The target is the twitching motility protein PilT from Marichromatium.

Target sequence: MSDTPKALFDVTVLTAAMTTESAGNDPARAAFTLVTDGRVRGYVCASAIDALHDFLARSQGQRQARGALDRLRTLFEIAPVDAGIVDAAIGLGWDYFDDALTHECARAQGLDYLITVNPEDFPGSALKVQPPEAFVRELHG

Starting minibinder sequence: SEELREILEKEAEILAREGTIAAFFRHKFLRDLLAVAPDNPDYLRRALEILRSGLPDEEKAKRMKQLVREAFPYYAAQV

A model of the two together, with the target as the first chain:
Amino acid sequence: MSDTPKALFDVTVLTAAMTTESAGNDPARAAFTLVTDGRVRGYVCASAIDALHDFLARSQGQRQARGALDRLRTLFEIAPVDAGIVDAAIGLGWDYFDDALTHECARAQGLDYLITVNPEDFPGSALKVQPPEAFVRELHG
Amino acid sequence: SEELREILEKEAEILAREGTIAAFFRHKFLRDLLAVAPDNPDYLRRALEILRSGLPDEEKAKRMKQLVREAFPYYAAQV
């Protein structure tokens, strides 16, 4: 029996999963459900929480944004960011620092997967970087 | 130019008021571009072309992110 996979969900997947926009065919929600069901241990990088709140507040209002983050924290673990992770992200030399930080946050936590709508933005990663639809297909299987 | 930057700042204000995913990411990457290339007319013109194109909104966001990535080495070389 395999250990439960550990996956970091980046801001692109979490915004897609938590939006009130049309819901019926969004693989990000399916990937989120794997965490809800206990099939996946979900992580979010500490540096992404502010951006996620900003999105939720703009789209749903301040009260709803706080409620959504409260729910998220009952389901997802925080992958921390410290000076060592910042230094490692700088050392990657990637042109978009948010992605480097996300990647190093996942790597430092020893996670198996990084789930993102834009896997091409994480080149050469030792993590299994996947879009949500591929992740769902692999886990649901 | 200053005129291009002013136009893009107004586009950013419009995007910031929209609550959709597509607007959120276009806004985020436009702000990043304005931070890294505020005075480069080529990058500013290309940003405006992307925003005013007929492309799907998610494709606009991808193109804006790529533009930020292209502009970043130019910015880093100046500081």

All structures and effects here are computational: a prediction, not an assay, decides each outcome.

The first variant carries R69Q, in binder helix 4, and is predicted to bind about as well as the start. Glutamine removes a positive charge while remaining polar. Neither design can be placed reliably on the target, so their contacts cannot be compared, and the start remains the working design.

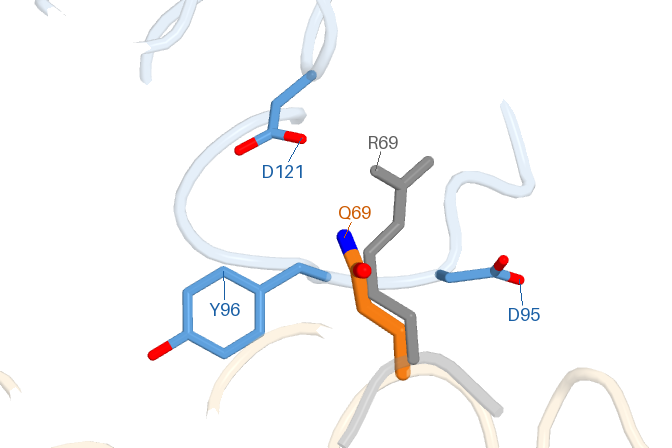
R69Q with target D95, Y96 and D121, showing the old side chain in gray, the new one in orange and target residues in blue. These views use one predicted model apiece and draw its polar contacts as dashes; the text follows the consensus of the predictions, so the two can differ.

F24Y, in binder helix 2, is flagged for a predicted loss of affinity. The swap adds a hydroxyl to the aromatic ring, but with the binding geometry uncertain before and after, no contact accounts for the loss. F24 stays.

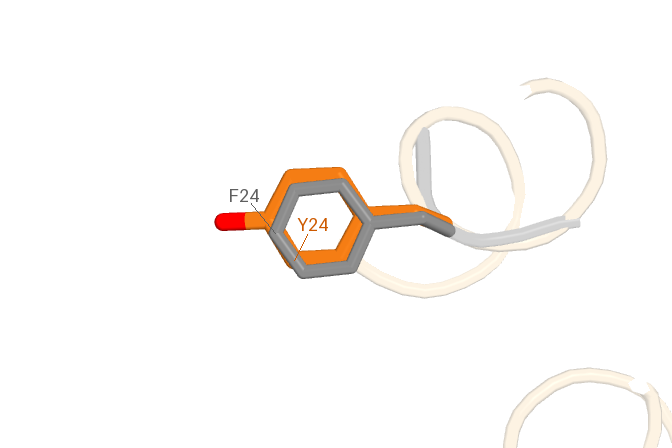
F24Y, with the old binder laid onto the new pose and no target residue near enough to draw.

After D32V+K65H, the modelled interface is plausibly less stable. Helix 2 trades an acid for a branched hydrophobic residue, and helix 4 trades lysine for a shorter, mostly neutral ring. The binder still lacks a dependable placement, and neither swap can be singled out or is kept.

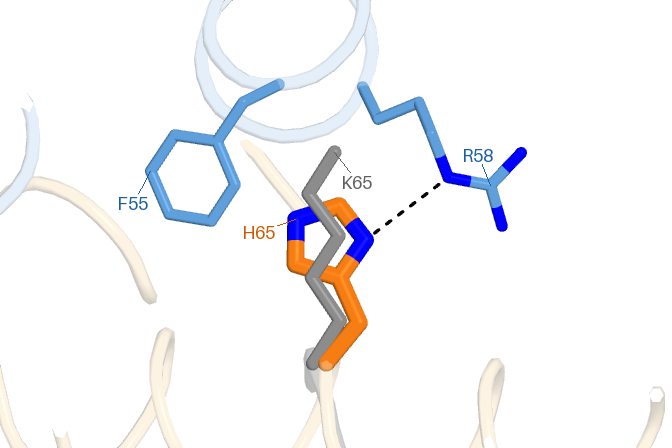
K65H with target F55 and R58, the old binder laid onto the new pose.

Owing to F25L+D32R, the predicted complex weakens. Both swaps lie in helix 2, one removing an aromatic ring and the other reversing a charge. There are no trustworthy contacts to show which matters, and the pair is set aside.

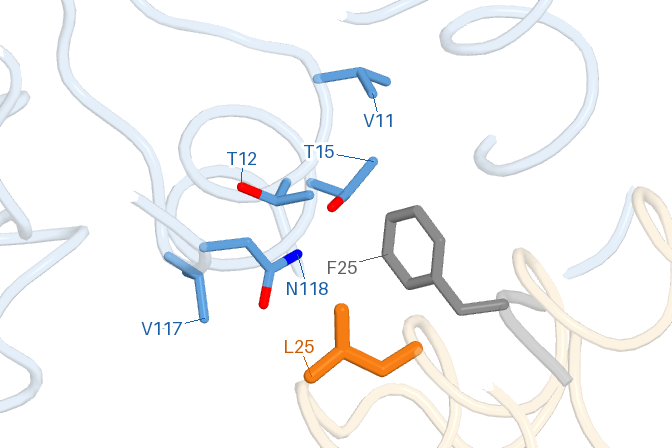
F25L with target V11, T12, T15, V117 and N118.

All told, the H27E+K65M variant is expected to bind more weakly. An added acid in helix 2 and a lost lysine in helix 4 make the binder more negative. That might suit an acidic target surface poorly, but the placement is too uncertain to tell, and the working design is unchanged.

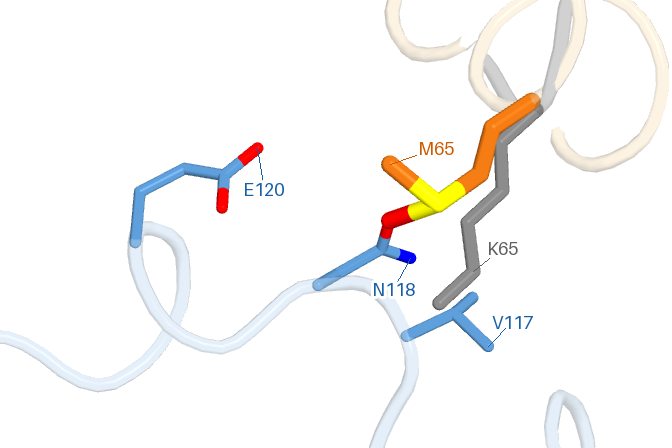
K65M with target V117, N118 and E120, the old binder laid onto the new pose.

For G19I, in the loop before binder helix 2, the prediction flags an affinity loss. Glycine permits backbone angles that isoleucine resists, so the loop may be strained, though no settled binding mode supports this reading. G19 is retained.

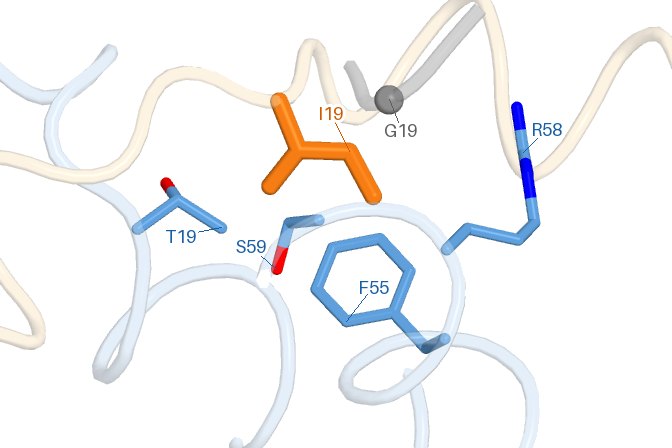
G19I with target T19, F55, R58 and S59.

The interface after I21P+R69K is predicted to be far more stable, and the binder now takes a well-defined position. In helix 2, P21 rests against target T15, A16, T19 and F55. In helix 4, K69 lies along target D95 and Y96 and forms a salt bridge with D121. Proline is compact, nonpolar and often well tolerated near the start of a helix, while lysine offers both a chain for packing and a charge for an acidic patch. Either swap or both may be responsible, and the pair enters the working design.

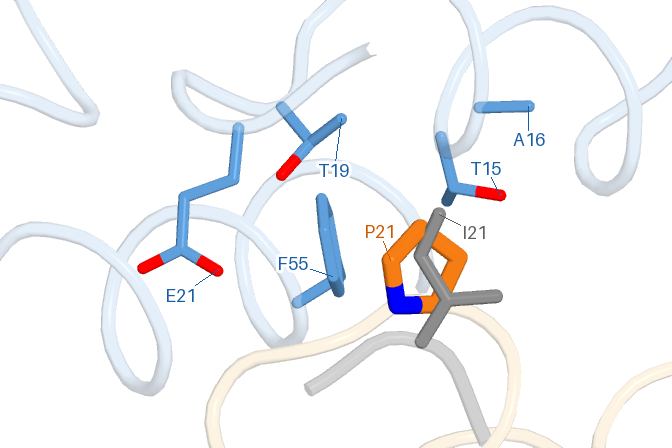
I21P with target T15, A16, T19, E21 and F55.

With K62Q+K65N, both in helix 4, the computed complex weakens sharply. In the working design, K62 hydrogen-bonds to the backbone of target V117, while K65 lies against target Y96 and forms salt bridges with D99 and D121. With neutral amides in their place, the binder has no clear placement. Lost charge pairing is a likely cause, although the two effects cannot be separated. Both lysines stay.

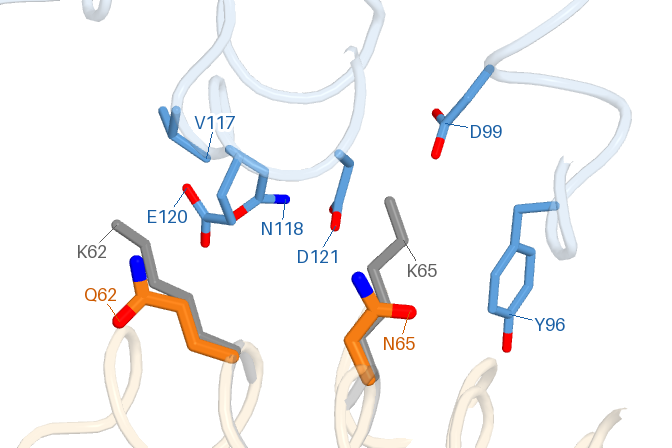
K62Q+K65N with target Y96, D99, V117, N118, E120 and D121, the variant laid onto the earlier design's pose.

The F25M variant is predicted to bind far more weakly. From helix 2, the phenylalanine covers target V11, T12 and T15, whereas methionine reaches only T12. Neighboring contacts also shift: binder G19, P21 and F24 lose their interactions with target S59, F55 and D54, respectively, while binder A16 meets target R58 and S59 and binder F24 meets target T15. A broad, rigid ring seems to seat this helix better than a flexible chain, and F25 is kept.

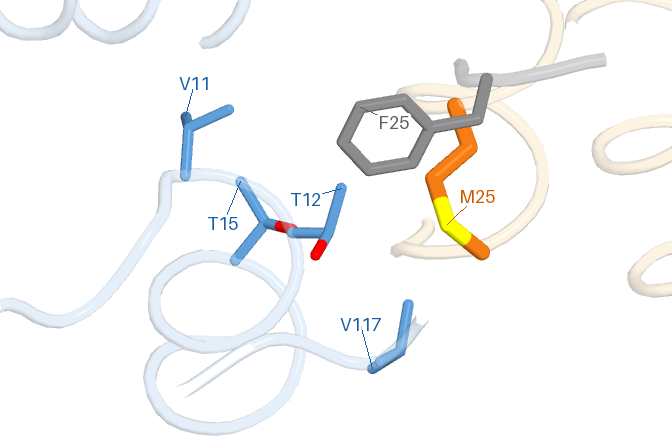
F25M with target V11, T12, T15 and V117.

K65I+F72H, in helix 4, is flagged for a large loss of predicted affinity. Isoleucine cannot reproduce the salt bridges from K65 to target D99 and D121, and histidine replaces the ring lying against target D95 with a smaller, more polar one. The binding mode becomes uncertain. The missing charge is again a suspect, but F72H may contribute, and neither swap is adopted.

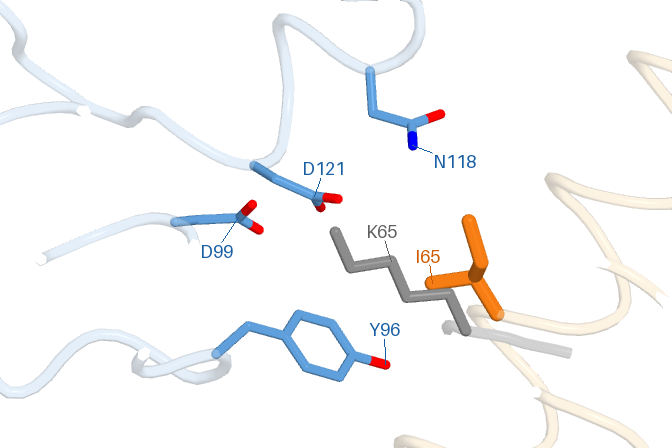
K65I with target Y96, D99, N118 and D121.

After V68M, in helix 4, the modelled interface is plausibly as stable as before. Both side chains touch target Y96. Binder K28 gains a hydrogen bond to that tyrosine, while binder D32 loses its contacts with it and binder F72 leaves target D95. The position appears to accept a longer hydrophobic chain without net benefit, so V68 remains.

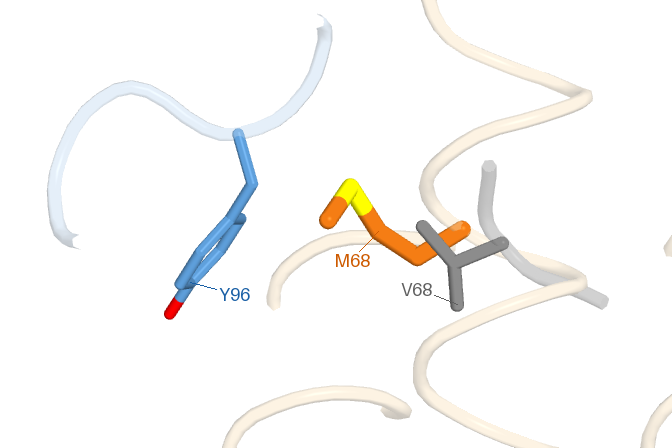
V68M with target Y96.

Owing to K65H alone, the predicted complex weakens greatly, and the binder no longer has a reliable position. Histidine lacks the reach and steady positive charge that let lysine span target Y96 and pair with D99 and D121. Asparagine and isoleucine lack them too, so the same inference fits the earlier paired swaps on this working design. K65 is retained.

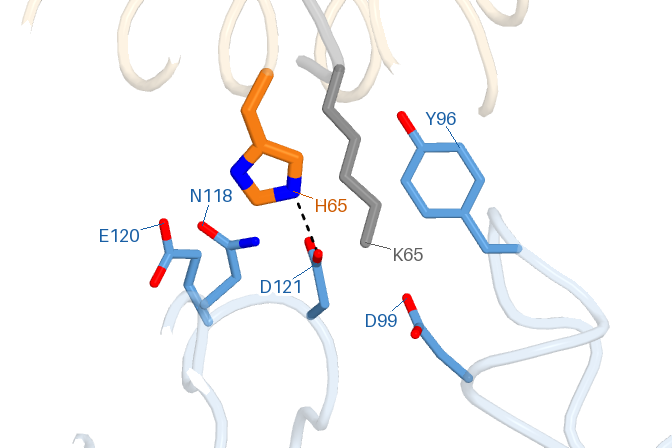
K65H with target Y96, D99, N118, E120 and D121.

Overall, the F72N variant is expected to bind more strongly. At this helix 4 position, phenylalanine only leans on target D95, whereas asparagine hydrogen-bonds to its backbone. A small amide probably suits this polar target loop better than a hydrophobic ring. In helix 2, F24 gains contact with target A51 and H27 with target R58, although binder D32 loses its packing against target Y96. F72N joins the working design.

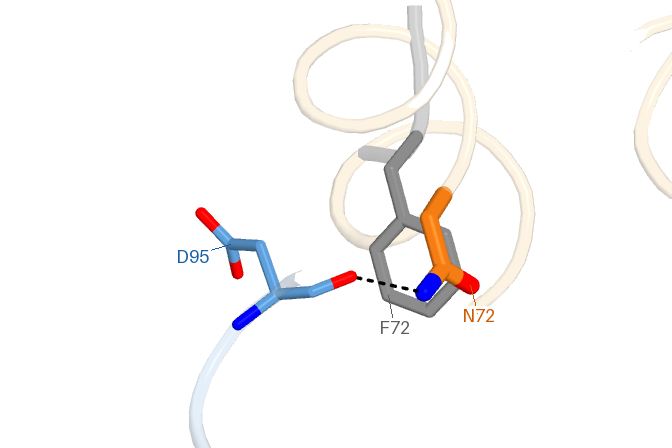
F72N with target D95.

For F24W, in helix 2, the prediction suggests little change in affinity. Phenylalanine fits against target A51, D54, F55 and R58. Tryptophan keeps A51 and F55 and hydrogen-bonds to D54, but both it and binder H27 lose their packing against target R58. Gains and losses may cancel, and F24 stays.

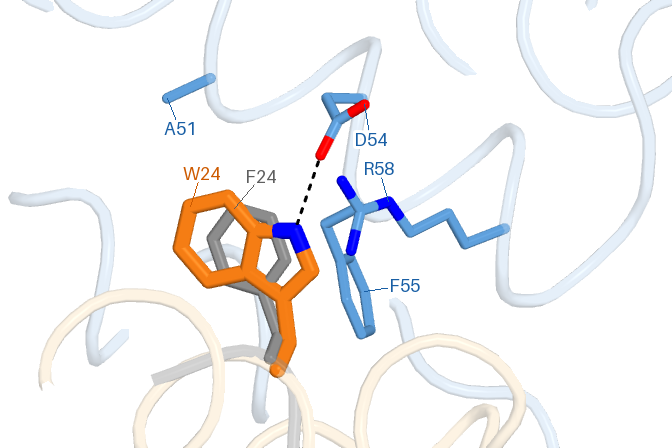
F24W with target A51, D54, F55 and R58.

The interface after P73N, in helix 4, is computed to be far more stable. Both residues sit against target D95, so the contacts do not explain the gain. One possibility is that removing proline restores a backbone NH and relaxes this part of the helix. The swap is carried forward.

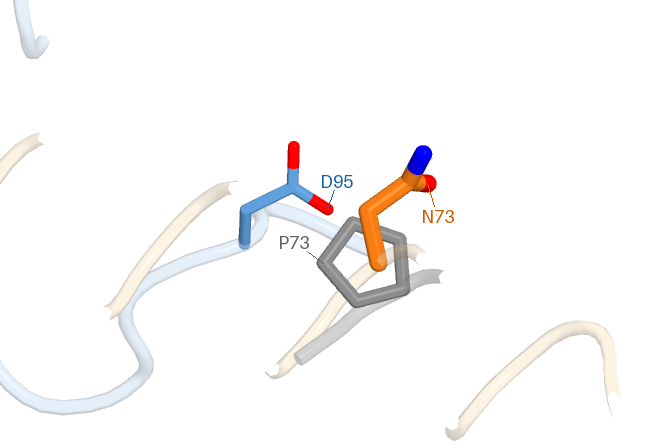
P73N with target D95.

With F25M applied to this updated working design, the predicted complex weakens. Methionine again holds target T12 but gives up V11 and T15. New contacts from binder P21 to target A16 and from binder K62 to target N118 apparently do not compensate. The loss is smaller than before but suggests the same need for a broad ring, and F25 remains.

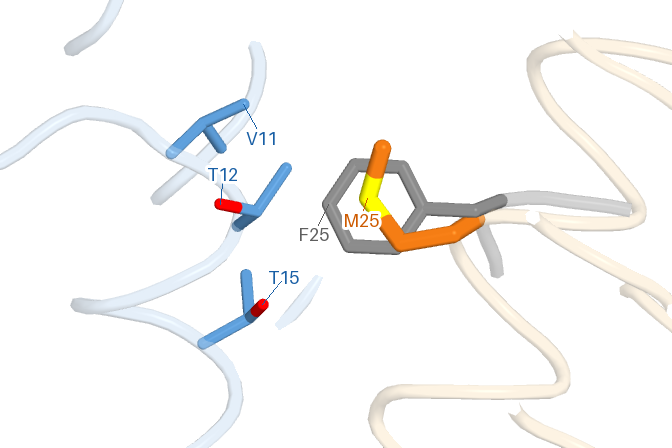
F25M with target V11, T12 and T15.

All told, the Q66N variant is predicted to bind about as well as the working design. In helix 4, glutamine hydrogen-bonds to target D121, which the shorter asparagine only grazes. The bond may be dispensable because binder K65 and K69 already pair with that acid. Q66 is kept.

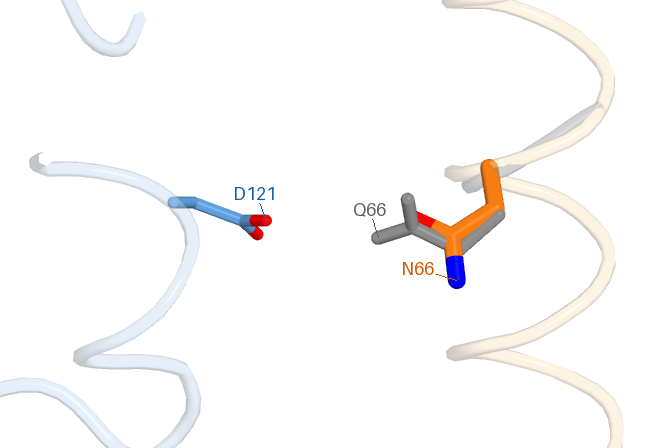
Q66N with target D121.

The best design overall carries I21P+R69K+F72N+P73N. It has a confidently modelled interface and is predicted to bind far more strongly than the start.

Final sequence: SEELREILEKEAEILAREGTPAAFFRHKFLRDLLAVAPDNPDYLRRALEILRSGLPDEEKAKRMKQLVKEANNYYAAQV

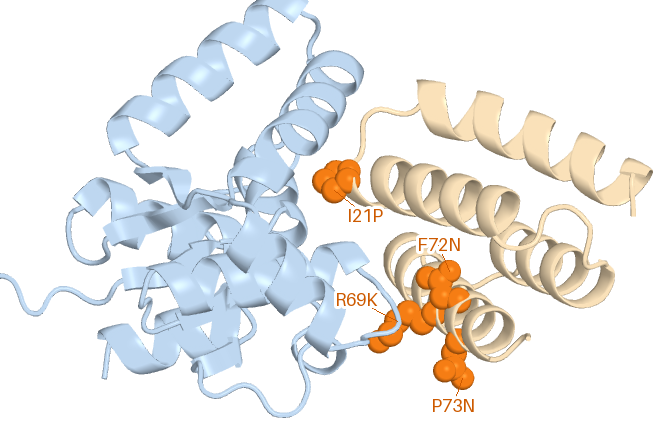
The final complex, with the target in pale blue, the binder in pale orange and side chains that differ from the start as orange spheres.

The predictions favor a binder that meets this target with two chemically different helices. Helix 2 supplies nonpolar packing, with a compact P21 against target T15, T19 and F55, phenylalanine or tryptophan at position 24 over target A51 and F55, and phenylalanine at position 25 across target V11, T12 and T15. Polar contacts flank these, from the backbone of binder G19 to target S59, from H27 to target R58 and from K28 to target D98. Target Y96 is surrounded by binder K28, F29, D32, K65, V68 and K69, with either valine or methionine serving at position 68.

On helix 4, the predictions favor positive and polar side chains facing the target's acids. Lysine at position 65, bridging target D99 and D121, is the clearest requirement. Binder K69 also pairs with D121, although its benefit is seen only together with P21. Asparagine is preferred at positions 72 and 73 beside target D95, while position 66 accepts either amide. The changes to avoid are a shorter, uncharged residue at binder position 65, methionine at 25, and a return to phenylalanine at 72 or proline at 73. Isoleucine at 19 and tyrosine at 24 are also disfavored, though that evidence comes only from designs whose placement is uncertain.